Interviewer: A nanobody has to hold a surface where greasy residues sit right beside acidic ones. The target is glutamate 5-kinase from Bradyrhizobium, or possibly one domain of it, and the binder is a VHH. Here are the two starting chains.
Target: MLAEDLQGDIAELLDDPDYGRKVVLRREVPGTYDETTGATAPATQLSNTTRGLLLGYRDSLVDGTLIKRGDRKCILRVKGMTMSPQETDLLDVFDKTGKVITDTYTVVSFKTGELGGVPYLYTLQVRK
Starting binder: QVQLVESGGGLVQPGGSLRLSCVASGFTPITLTANWFRQAPGKEREFVAGVIPIINTTYYADSVKGRFTVSRDDAKNTVYLQMNSLKPEDTGVYYCKRTYRKTRITLWGQGTQVTVSS

Folding the sequences together gives this model.
Amino acid sequence: MLAEDLQGDIAELLDDPDYGRKVVLRREVPGTYDETTGATAPATQLSNTTRGLLLGYRDSLVDGTLIKRGDRKCILRVKGMTMSPQETDLLDVFDKTGKVITDTYTVVSFKTGELGGVPYLYTLQVRK
Amino acid sequence: QVQLVESGGGLVQPGGSLRLSCVASGFTPITLTANWFRQAPGKEREFVAGVIPIINTTYYADSVKGRFTVSRDDAKNTVYLQMNSLKPEDTGVYYCKRTYRKTRITLWGQGTQVTVSS
């Protein structure tokens, strides 16, 4: 099984509105110091629109420290993404129309599923 | 042709347990998703629990979290729903729904009755 096959299967799942929601993963990137001018550029925003499946954690896993009540697991469509998740990224979750943000979460942790060094899956732990 | 057959339903007292099975018969493609739904008389069919095998992830409706567990036996092409701490509200016909990889064909079983009554 190739990573591209898994990416396609997950995309097919998450493109189904019964499972996936439109989401935007975003990050502020600090401006870079320019040694030639002595100035620091303004911060920029990095973002990726994709699809995500949001799930609750099982009660047996909620411990109040690592996984808190209200935390969500989000499985992201990797196909077509240009950024990899990082802790403290923001995740906007949209309604079924894809036009209205219903929730914004902070990425607490993440795992990457890979085959041969090629990502096919990101699983995020997110918190309001 | 592929057919899905649910079994394991029955009459049980509140607090009891049942294990439902969903067996795919015939030549079967690789499963993308397997979901359990239920329908009480006069109500719409509602999602209960599911699994996405390729990422080994199970997920549950809030009403059943902590009480129900989805598992599978790939050698038998079977998906299970273990139902513990059953309540009268869990009464209904339970359906297995599978979507297959690549084709996206979705199949439903005919259902198995679960009745939780004192």
């Amino acid at each position: 099984m190739l990573a591209e096959d898994l990416q396609g299967d997950i995309a097919e799942l998450l493109d189904d509105p019964d499972y996936g929601r439109k989401v935007v993963l975003r990050r502020e990137v600090p401006g870079t110091y320019d040694e030639t001018t002595g100035a620091t550029a303004p911060a920029t925003q990095l973002s990726n629109t994709t699809r995500g499946l949001l799930l609750g954690y099982r009660d047996s896993l909620v411990d109040g420290t690592l996984i808190k009540r209200g935390d969500r697991k989000c499985i992201l469509r990797v196909k077509g993404m240009t950024m990899s998740p990082q802790e403290t990224d923001l995740l906007d979750v949209f309604d079924k129309t894809g036009k209205v943000i219903t929730d914004t979460y902070t990425v607490v942790s993440f795992k990457t599923g890979e085959l041969g060094g090629v990502p096919y899956l990101y699983t995020l732990q997110v918190r309001k | 042709q592929v057919q899905l057959v649910e079994s394991g339903g029955g009459l049980v007292q509140p607090g009891g347990s049942l294990r439902l099975s969903c067996v795919a018969s015939g030549f079967t493609p690789i499963t993308l998703t397997a979901n359990w739904f239920r329908q009480a008389p006069g109500k719409e069919r509602e999602f209960v629990a599911g699994v996405i095998p390729i990422i080994n992830t199970t997920y549950y409706a809030d009403s059943v979290k902590g009480r129900f567990t989805v598992s599978r036996d790939d050698a038998k092409n079977t998906v299970y729903l273990q139902m513990n701490s059953l309540k009268p509200e869990d009464t209904g016909v339970y359906y297995c729904k599978r979507t297959y990889r690549k084709t996206r064909i979705t199949l439903w079983g005919q259902g198995t009755q679960v009745t939780v009554s004192s």
What makes this site hard?

Designer: It asks for two kinds of chemistry at close quarters. Target helices offer Leu6, Ile10 and Leu13, with Ile75 and Leu121 on nearby strands, and these favor greasy partners. Asp9, Glu12, Asp16 and Asp18 are negatively charged and favor positive ones. Tyr19 can both pack and hydrogen-bond. Residue numbers simply count along each chain, not by an antibody scheme. Everything here, structures and outcomes alike, is computed by a structural model: plausible, but not verified by experiment.

Interviewer: Start in CDR2, with I52F and I55T together. What do those isoleucines touch?

Designer: In the starting design, the baseline for now, binder Ile52 packs against target Leu13, and Ile55 sits against target Ile10, Ile75 and Leu121. With both mutations, predicted binding is weaker, so the baseline stands. The model gives no reliable placement for Phe52 or Thr55. A likely factor is that threonine is more polar than isoleucine and offers less to a greasy pocket, but the pair can't be separated.

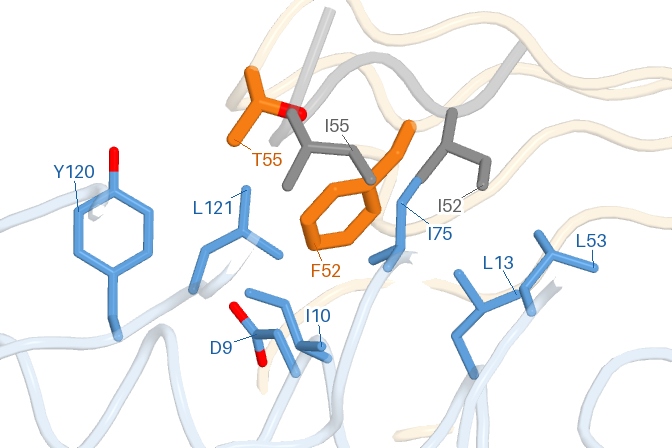
I52F and I55T in close-up, with the old side chains gray, the new ones orange and target residues including Leu13, Ile75 and Leu121 blue. Only one of the repeated predictions is pictured each time, with dashes for its possible hydrogen bonds; only those that persist from model to model count as bonds in the text.

Interviewer: Next, CDR3: R101F with R104Y. What are the arginines doing?

Designer: Each pairs with an acid on the target: Arg101 forms a salt bridge with Asp9, and Arg104 forms one with Glu12. The double variant underperforms in silico, and the baseline is kept. Neither aromatic residue settles into a position that can be trusted. Both mutations remove a positive charge facing a negative one, which probably matters, though how much each contributes is unknown.

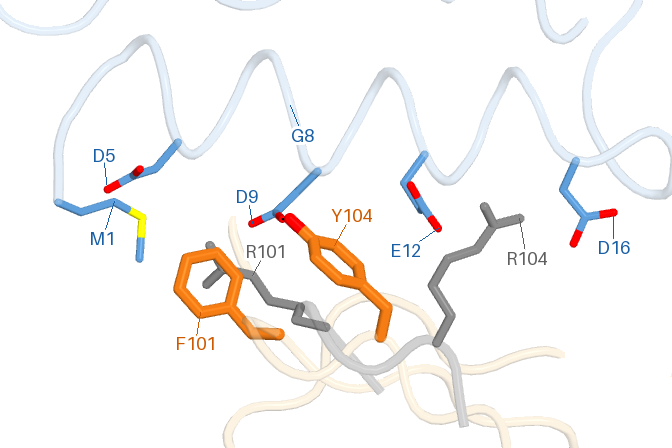
R101F and R104Y in close-up, near target residues including Asp9 and Glu12.

Interviewer: Now T33I in CDR1 and K102G in CDR3. What is there beforehand?

Designer: Binder Thr33 packs on target Leu13 and Tyr19, while Lys102 has only marginal contact with target Glu12. This variant outperforms the baseline in silico and replaces it. Ile33 keeps the same two neighbors, and Gly102 now makes a hydrogen bond to Glu12 through its backbone. Isoleucine's greasier surface may suit Leu13, but the two mutations arrive together and share the credit.

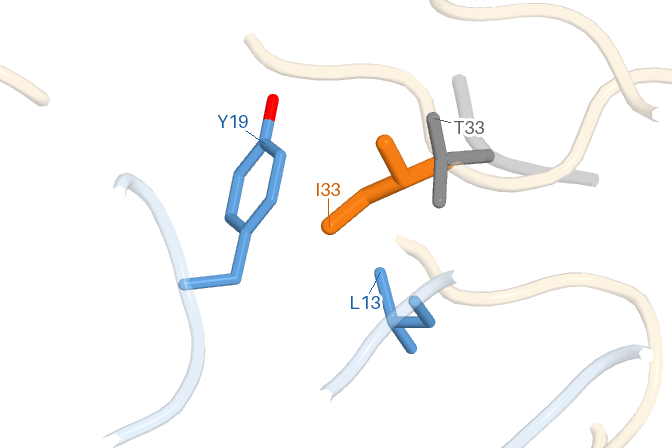
T33I in close-up, beside target Leu13 and Tyr19.

Interviewer: Take that glycine, then, and try G102L alone.

Designer: Gly102 has no side chain to speak of; its contact is the backbone hydrogen bond to target Glu12. With leucine, predicted binding is weaker, and the baseline keeps its glycine. Leu102 has no dependable modelled position. The added bulk may be hard to fit here.

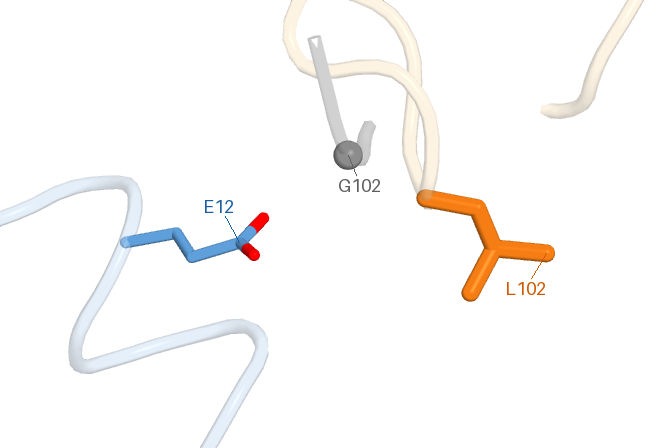
G102L in close-up, beside target Glu12.

Interviewer: What about R101L and G102W, side by side?

Designer: The baseline has the Arg101 salt bridge to target Asp9 next to the Gly102 backbone bond to Glu12. Replacing both makes predicted binding much weaker, so neither mutation is carried forward. The model can't place Leu101 or Trp102 with confidence. One change removes a charge and the other adds a great deal of bulk; either could be responsible.

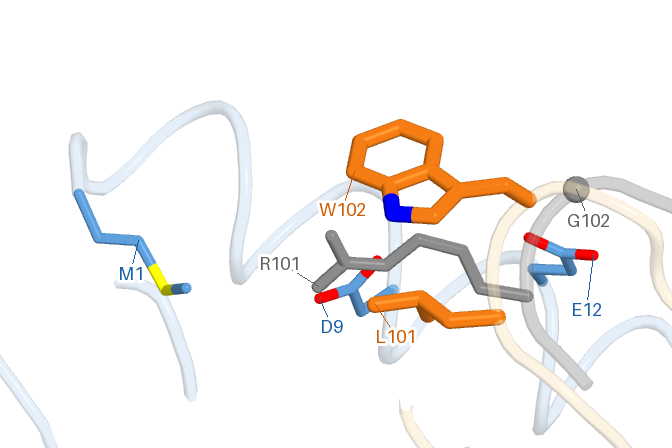
R101L and G102W laid onto the earlier design's pose, near target Met1, Asp9 and Glu12.

Interviewer: Move to L32T in CDR1 and Y59D in CDR2.

Designer: Leu32 lies against target Asp9 and Glu12, and Tyr59 packs on target Leu55. The variant falls far behind the baseline in silico, which therefore remains. No trustworthy contacts emerge for Thr32 or Asp59. Both replacements are smaller and offer less greasy surface, a reasonable suspect, but the pair doesn't say which loss hurts more.

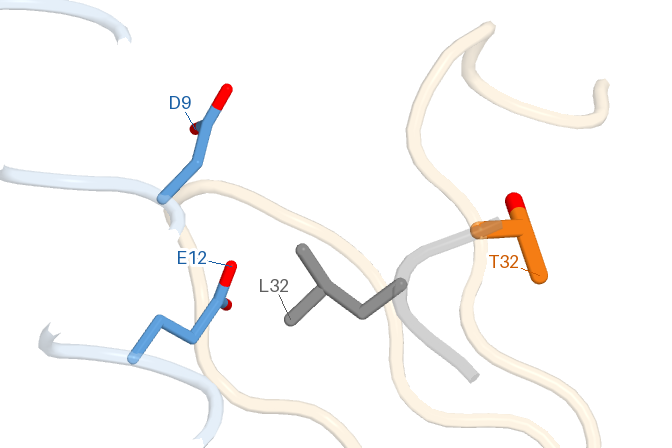
L32T in close-up, beside target Asp9 and Glu12.

Interviewer: Arg101 again, by itself this time: R101H.

Designer: The residue at stake is the one bridging to target Asp9. Histidine there gives weaker predicted binding, and the baseline holds. His101 isn't confidently placed. Histidine is mostly uncharged at neutral pH, so it is probably a poor stand-in for arginine opposite an acid. Here no second mutation muddies the comparison.

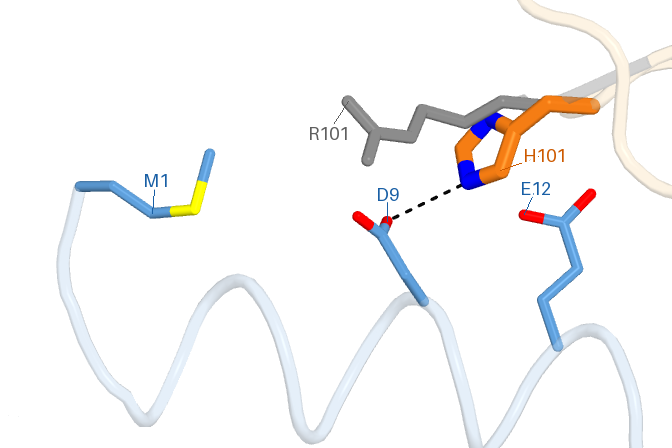
R101H in close-up, near target Met1, Asp9 and Glu12.

Interviewer: And I33E, putting an acid in CDR1?

Designer: Ile33 packs on target Leu13 and Tyr19. The glutamate variant underperforms in silico, so isoleucine stays in the baseline. Where Glu33 would sit remains uncertain. A charged side chain is likely to be a bad match for leucine and the ring of tyrosine.

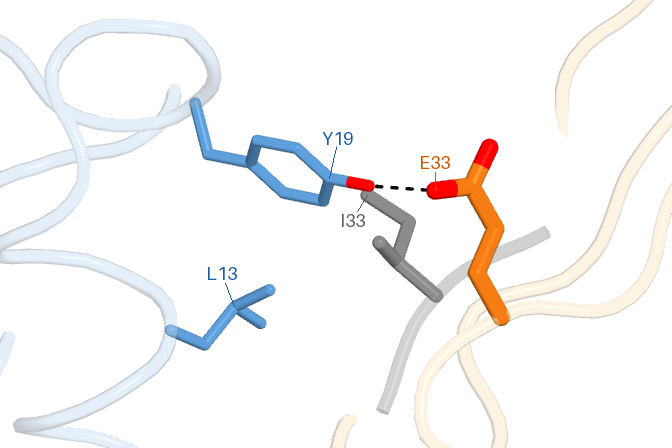
I33E in close-up, beside target Leu13 and Tyr19.

Interviewer: G102K returns the starting residue at 102 while keeping Ile33. What does that show?

Designer: It tests the glycine, with its backbone bond to target Glu12, on its own. Predicted binding is weaker with lysine, and the baseline is unchanged. Lys102 finds no lasting contact, and the whole pose shifts: Asn35 and Phe37 now pack on target Tyr19 and Ile54 reaches Leu6, while Ile33 leaves Tyr19 and Ile54 leaves Ile10. Lysine's charge apparently doesn't make up for the lost backbone bond. So glycine seems to account for at least part of the gain it shared with T33I.

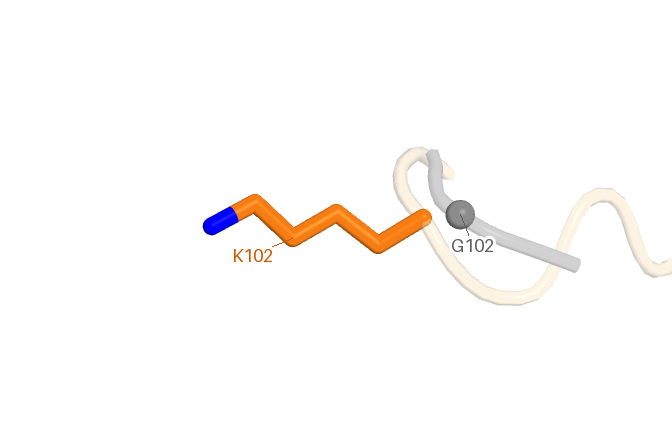
G102K in close-up, with the old binder laid onto the new pose and no target residue close enough to be drawn.

Interviewer: Now I33D with I55W.

Designer: Ile33 still packs on target Leu13 and Tyr19, and Ile55 on Ile75 and Leu121. Together these mutations make predicted binding much weaker, and the baseline stays put. Neither new side chain has a reliable pose. Aspartate brings a charge to the same greasy spot where glutamate also does poorly, so it is a likely contributor. The tryptophan can't be judged from this pair.

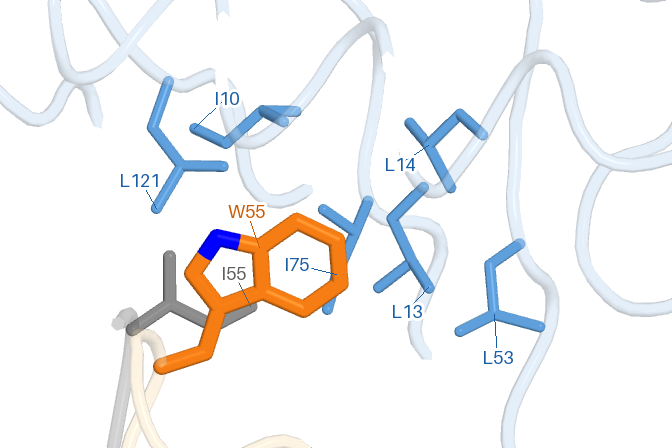
I55W in close-up, among target residues including Ile10, Ile75 and Leu121.

Interviewer: Y100F removes a single hydroxyl in CDR3. Does Tyr100 touch much?

Designer: Very little: it only grazes target Glu12. Even so, the variant outperforms in silico and becomes the baseline. Phe100 grazes Glu12 in the same way. Elsewhere, Thr99 begins to pack on target Tyr19, while Arg101 loses its packing on Asp9. Those shifts don't clearly explain the improvement.

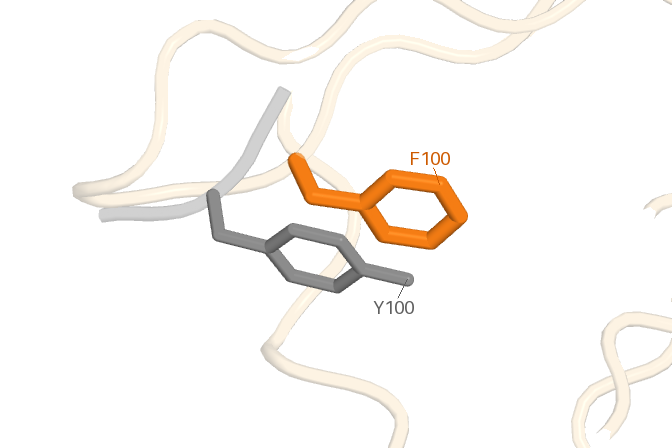
Y100F in close-up, with no target residue close enough to be drawn.

Interviewer: L32F swaps one greasy side chain for a larger one. What happens?

Designer: In the current baseline, Leu32 packs on target Glu12. Phenylalanine leaves predicted binding far weaker, so leucine is retained. Phe32 does find partners, namely target Leu6, Asp9 and Ile10, but the pose moves. Ile54 gains Leu6 and Arg101 gains Met1, while Thr99 loses its hydrogen bond and packing with Tyr19 and Gly102 loses its backbone bond to Glu12. The ring may simply be too large to leave CDR3 where it was.

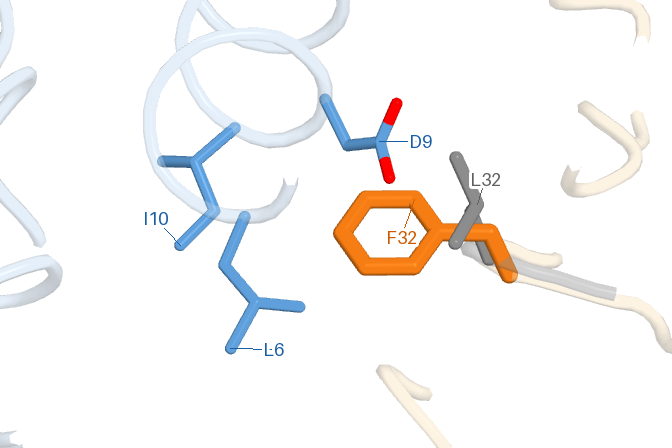
L32F in close-up, with the old binder laid onto the new pose, near target Leu6, Asp9 and Ile10.

Interviewer: Then T99K, close to several acids.

Designer: Thr99 hydrogen-bonds to target Tyr19 and packs on it. With lysine, predicted binding is stronger, and this variant is the new baseline. Lys99 packs on target Glu12, Leu13, Asp16 and Tyr19, and forms a salt bridge with Asp16. In exchange, Ile54 and Ile55 no longer pack on Ile10. The likely benefit is a long, positively charged side chain in an acidic neighborhood.

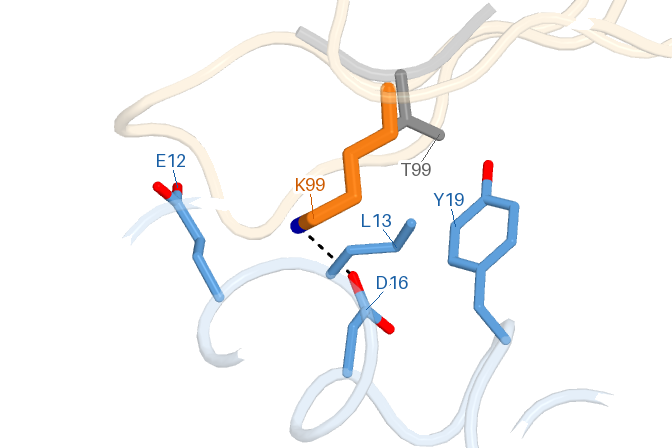
T99K in close-up, among target Glu12, Leu13, Asp16 and Tyr19.

Interviewer: If positive charge is worth testing, consider L32R, paired with K97F.

Designer: Leu32 packs on target Asp9 and Glu12, and Lys97 on Tyr19. The double variant is much weaker in predicted binding, and the baseline survives. Arg32 packs on Glu12 and gains a salt bridge with Asp16, but Phe97 makes no stable contact and the pose shifts. Asn35 gains a hydrogen bond to Tyr19 and Ile54 regains Ile10. Lys99 now bridges to Asp18 but loses Glu12 and Leu13, and Phe47 loses Gly56. Perhaps Arg32 competes with Lys99 for the same acids, though the K97F change could matter just as much.

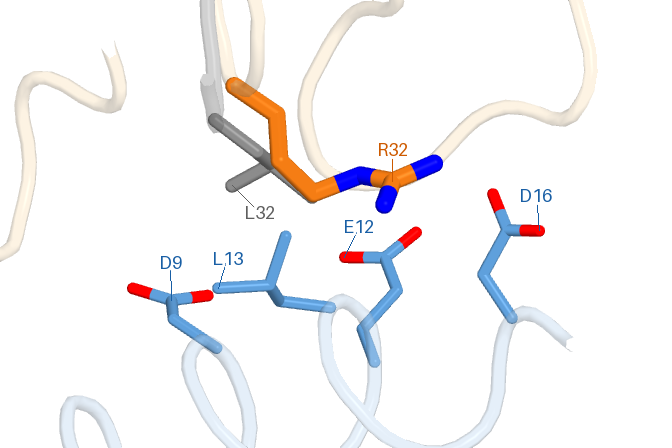
L32R in close-up, near target Asp9, Glu12, Leu13 and Asp16.

Interviewer: And K97R, which keeps the charge?

Designer: Lys97 packs on target Tyr19. With arginine, predicted binding is essentially level, so the baseline keeps its lysine. Arg97 still packs on Tyr19 and adds a hydrogen bond to it, while Phe47 loses its packing on Gly56. The two residues share a charge and a similar reach, which may be why the swap changes so little.

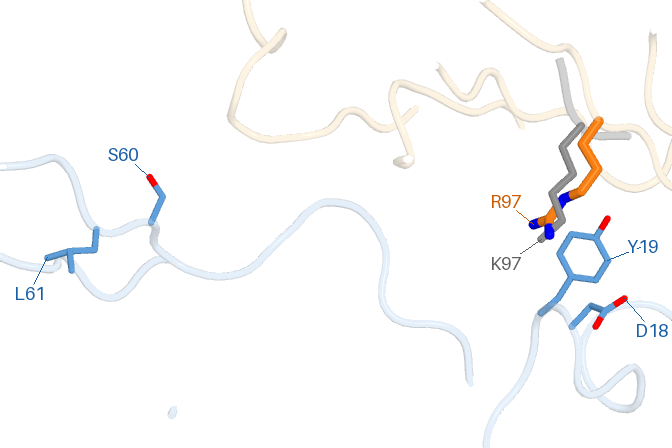
K97R in close-up, near target residues including Asp18 and Tyr19.

Interviewer: Where does that leave the best design overall?

Designer: It is the variant carrying T33I, K102G, Y100F and T99K, with predicted binding far stronger than the starting design's.
Best design: QVQLVESGGGLVQPGGSLRLSCVASGFTPITLIANWFRQAPGKEREFVAGVIPIINTTYYADSVKGRFTVSRDDAKNTVYLQMNSLKPEDTGVYYCKRKFRGTRITLWGQGTQVTVSS

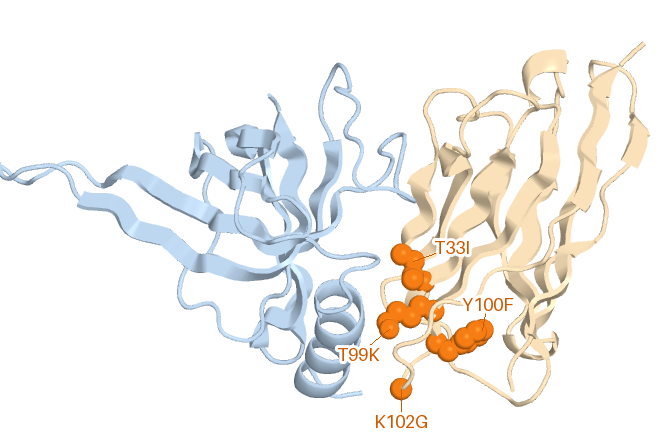
The whole complex of the best design, target pale blue and binder pale orange, with the side chains that differ from the start as orange spheres.

Interviewer: So what does this target want from a binder?

Designer: The predictions favor greasy side chains against the leucines and positive ones against the acids, each in its own place. Position 33 suits isoleucine, facing Leu13 and Tyr19; acids there are best avoided. Position 32 favors leucine: phenylalanine alone does badly, while threonine and arginine fail only in pairs, so their cases are less certain. In CDR2, Ile52, Ile55 and Tyr59 supply greasy contact and look worth keeping, but they are only tested alongside other changes.

In CDR3, position 101 wants arginine for Asp9; phenylalanine, leucine and histidine all do worse, though only histidine is tested alone. Lysine at 99 reaches Asp16 and its neighbors. Position 97 accepts lysine or arginine against Tyr19. Position 102 favors glycine, whose backbone bonds to Glu12, and bulkier side chains are a poor bet. Phenylalanine at 100 helps for reasons the contacts don't reveal. The broader caution is that a new contact isn't automatically a gain: Phe32 and Arg32 both find partners on the target, yet the designs carrying them are predicted to bind far more weakly.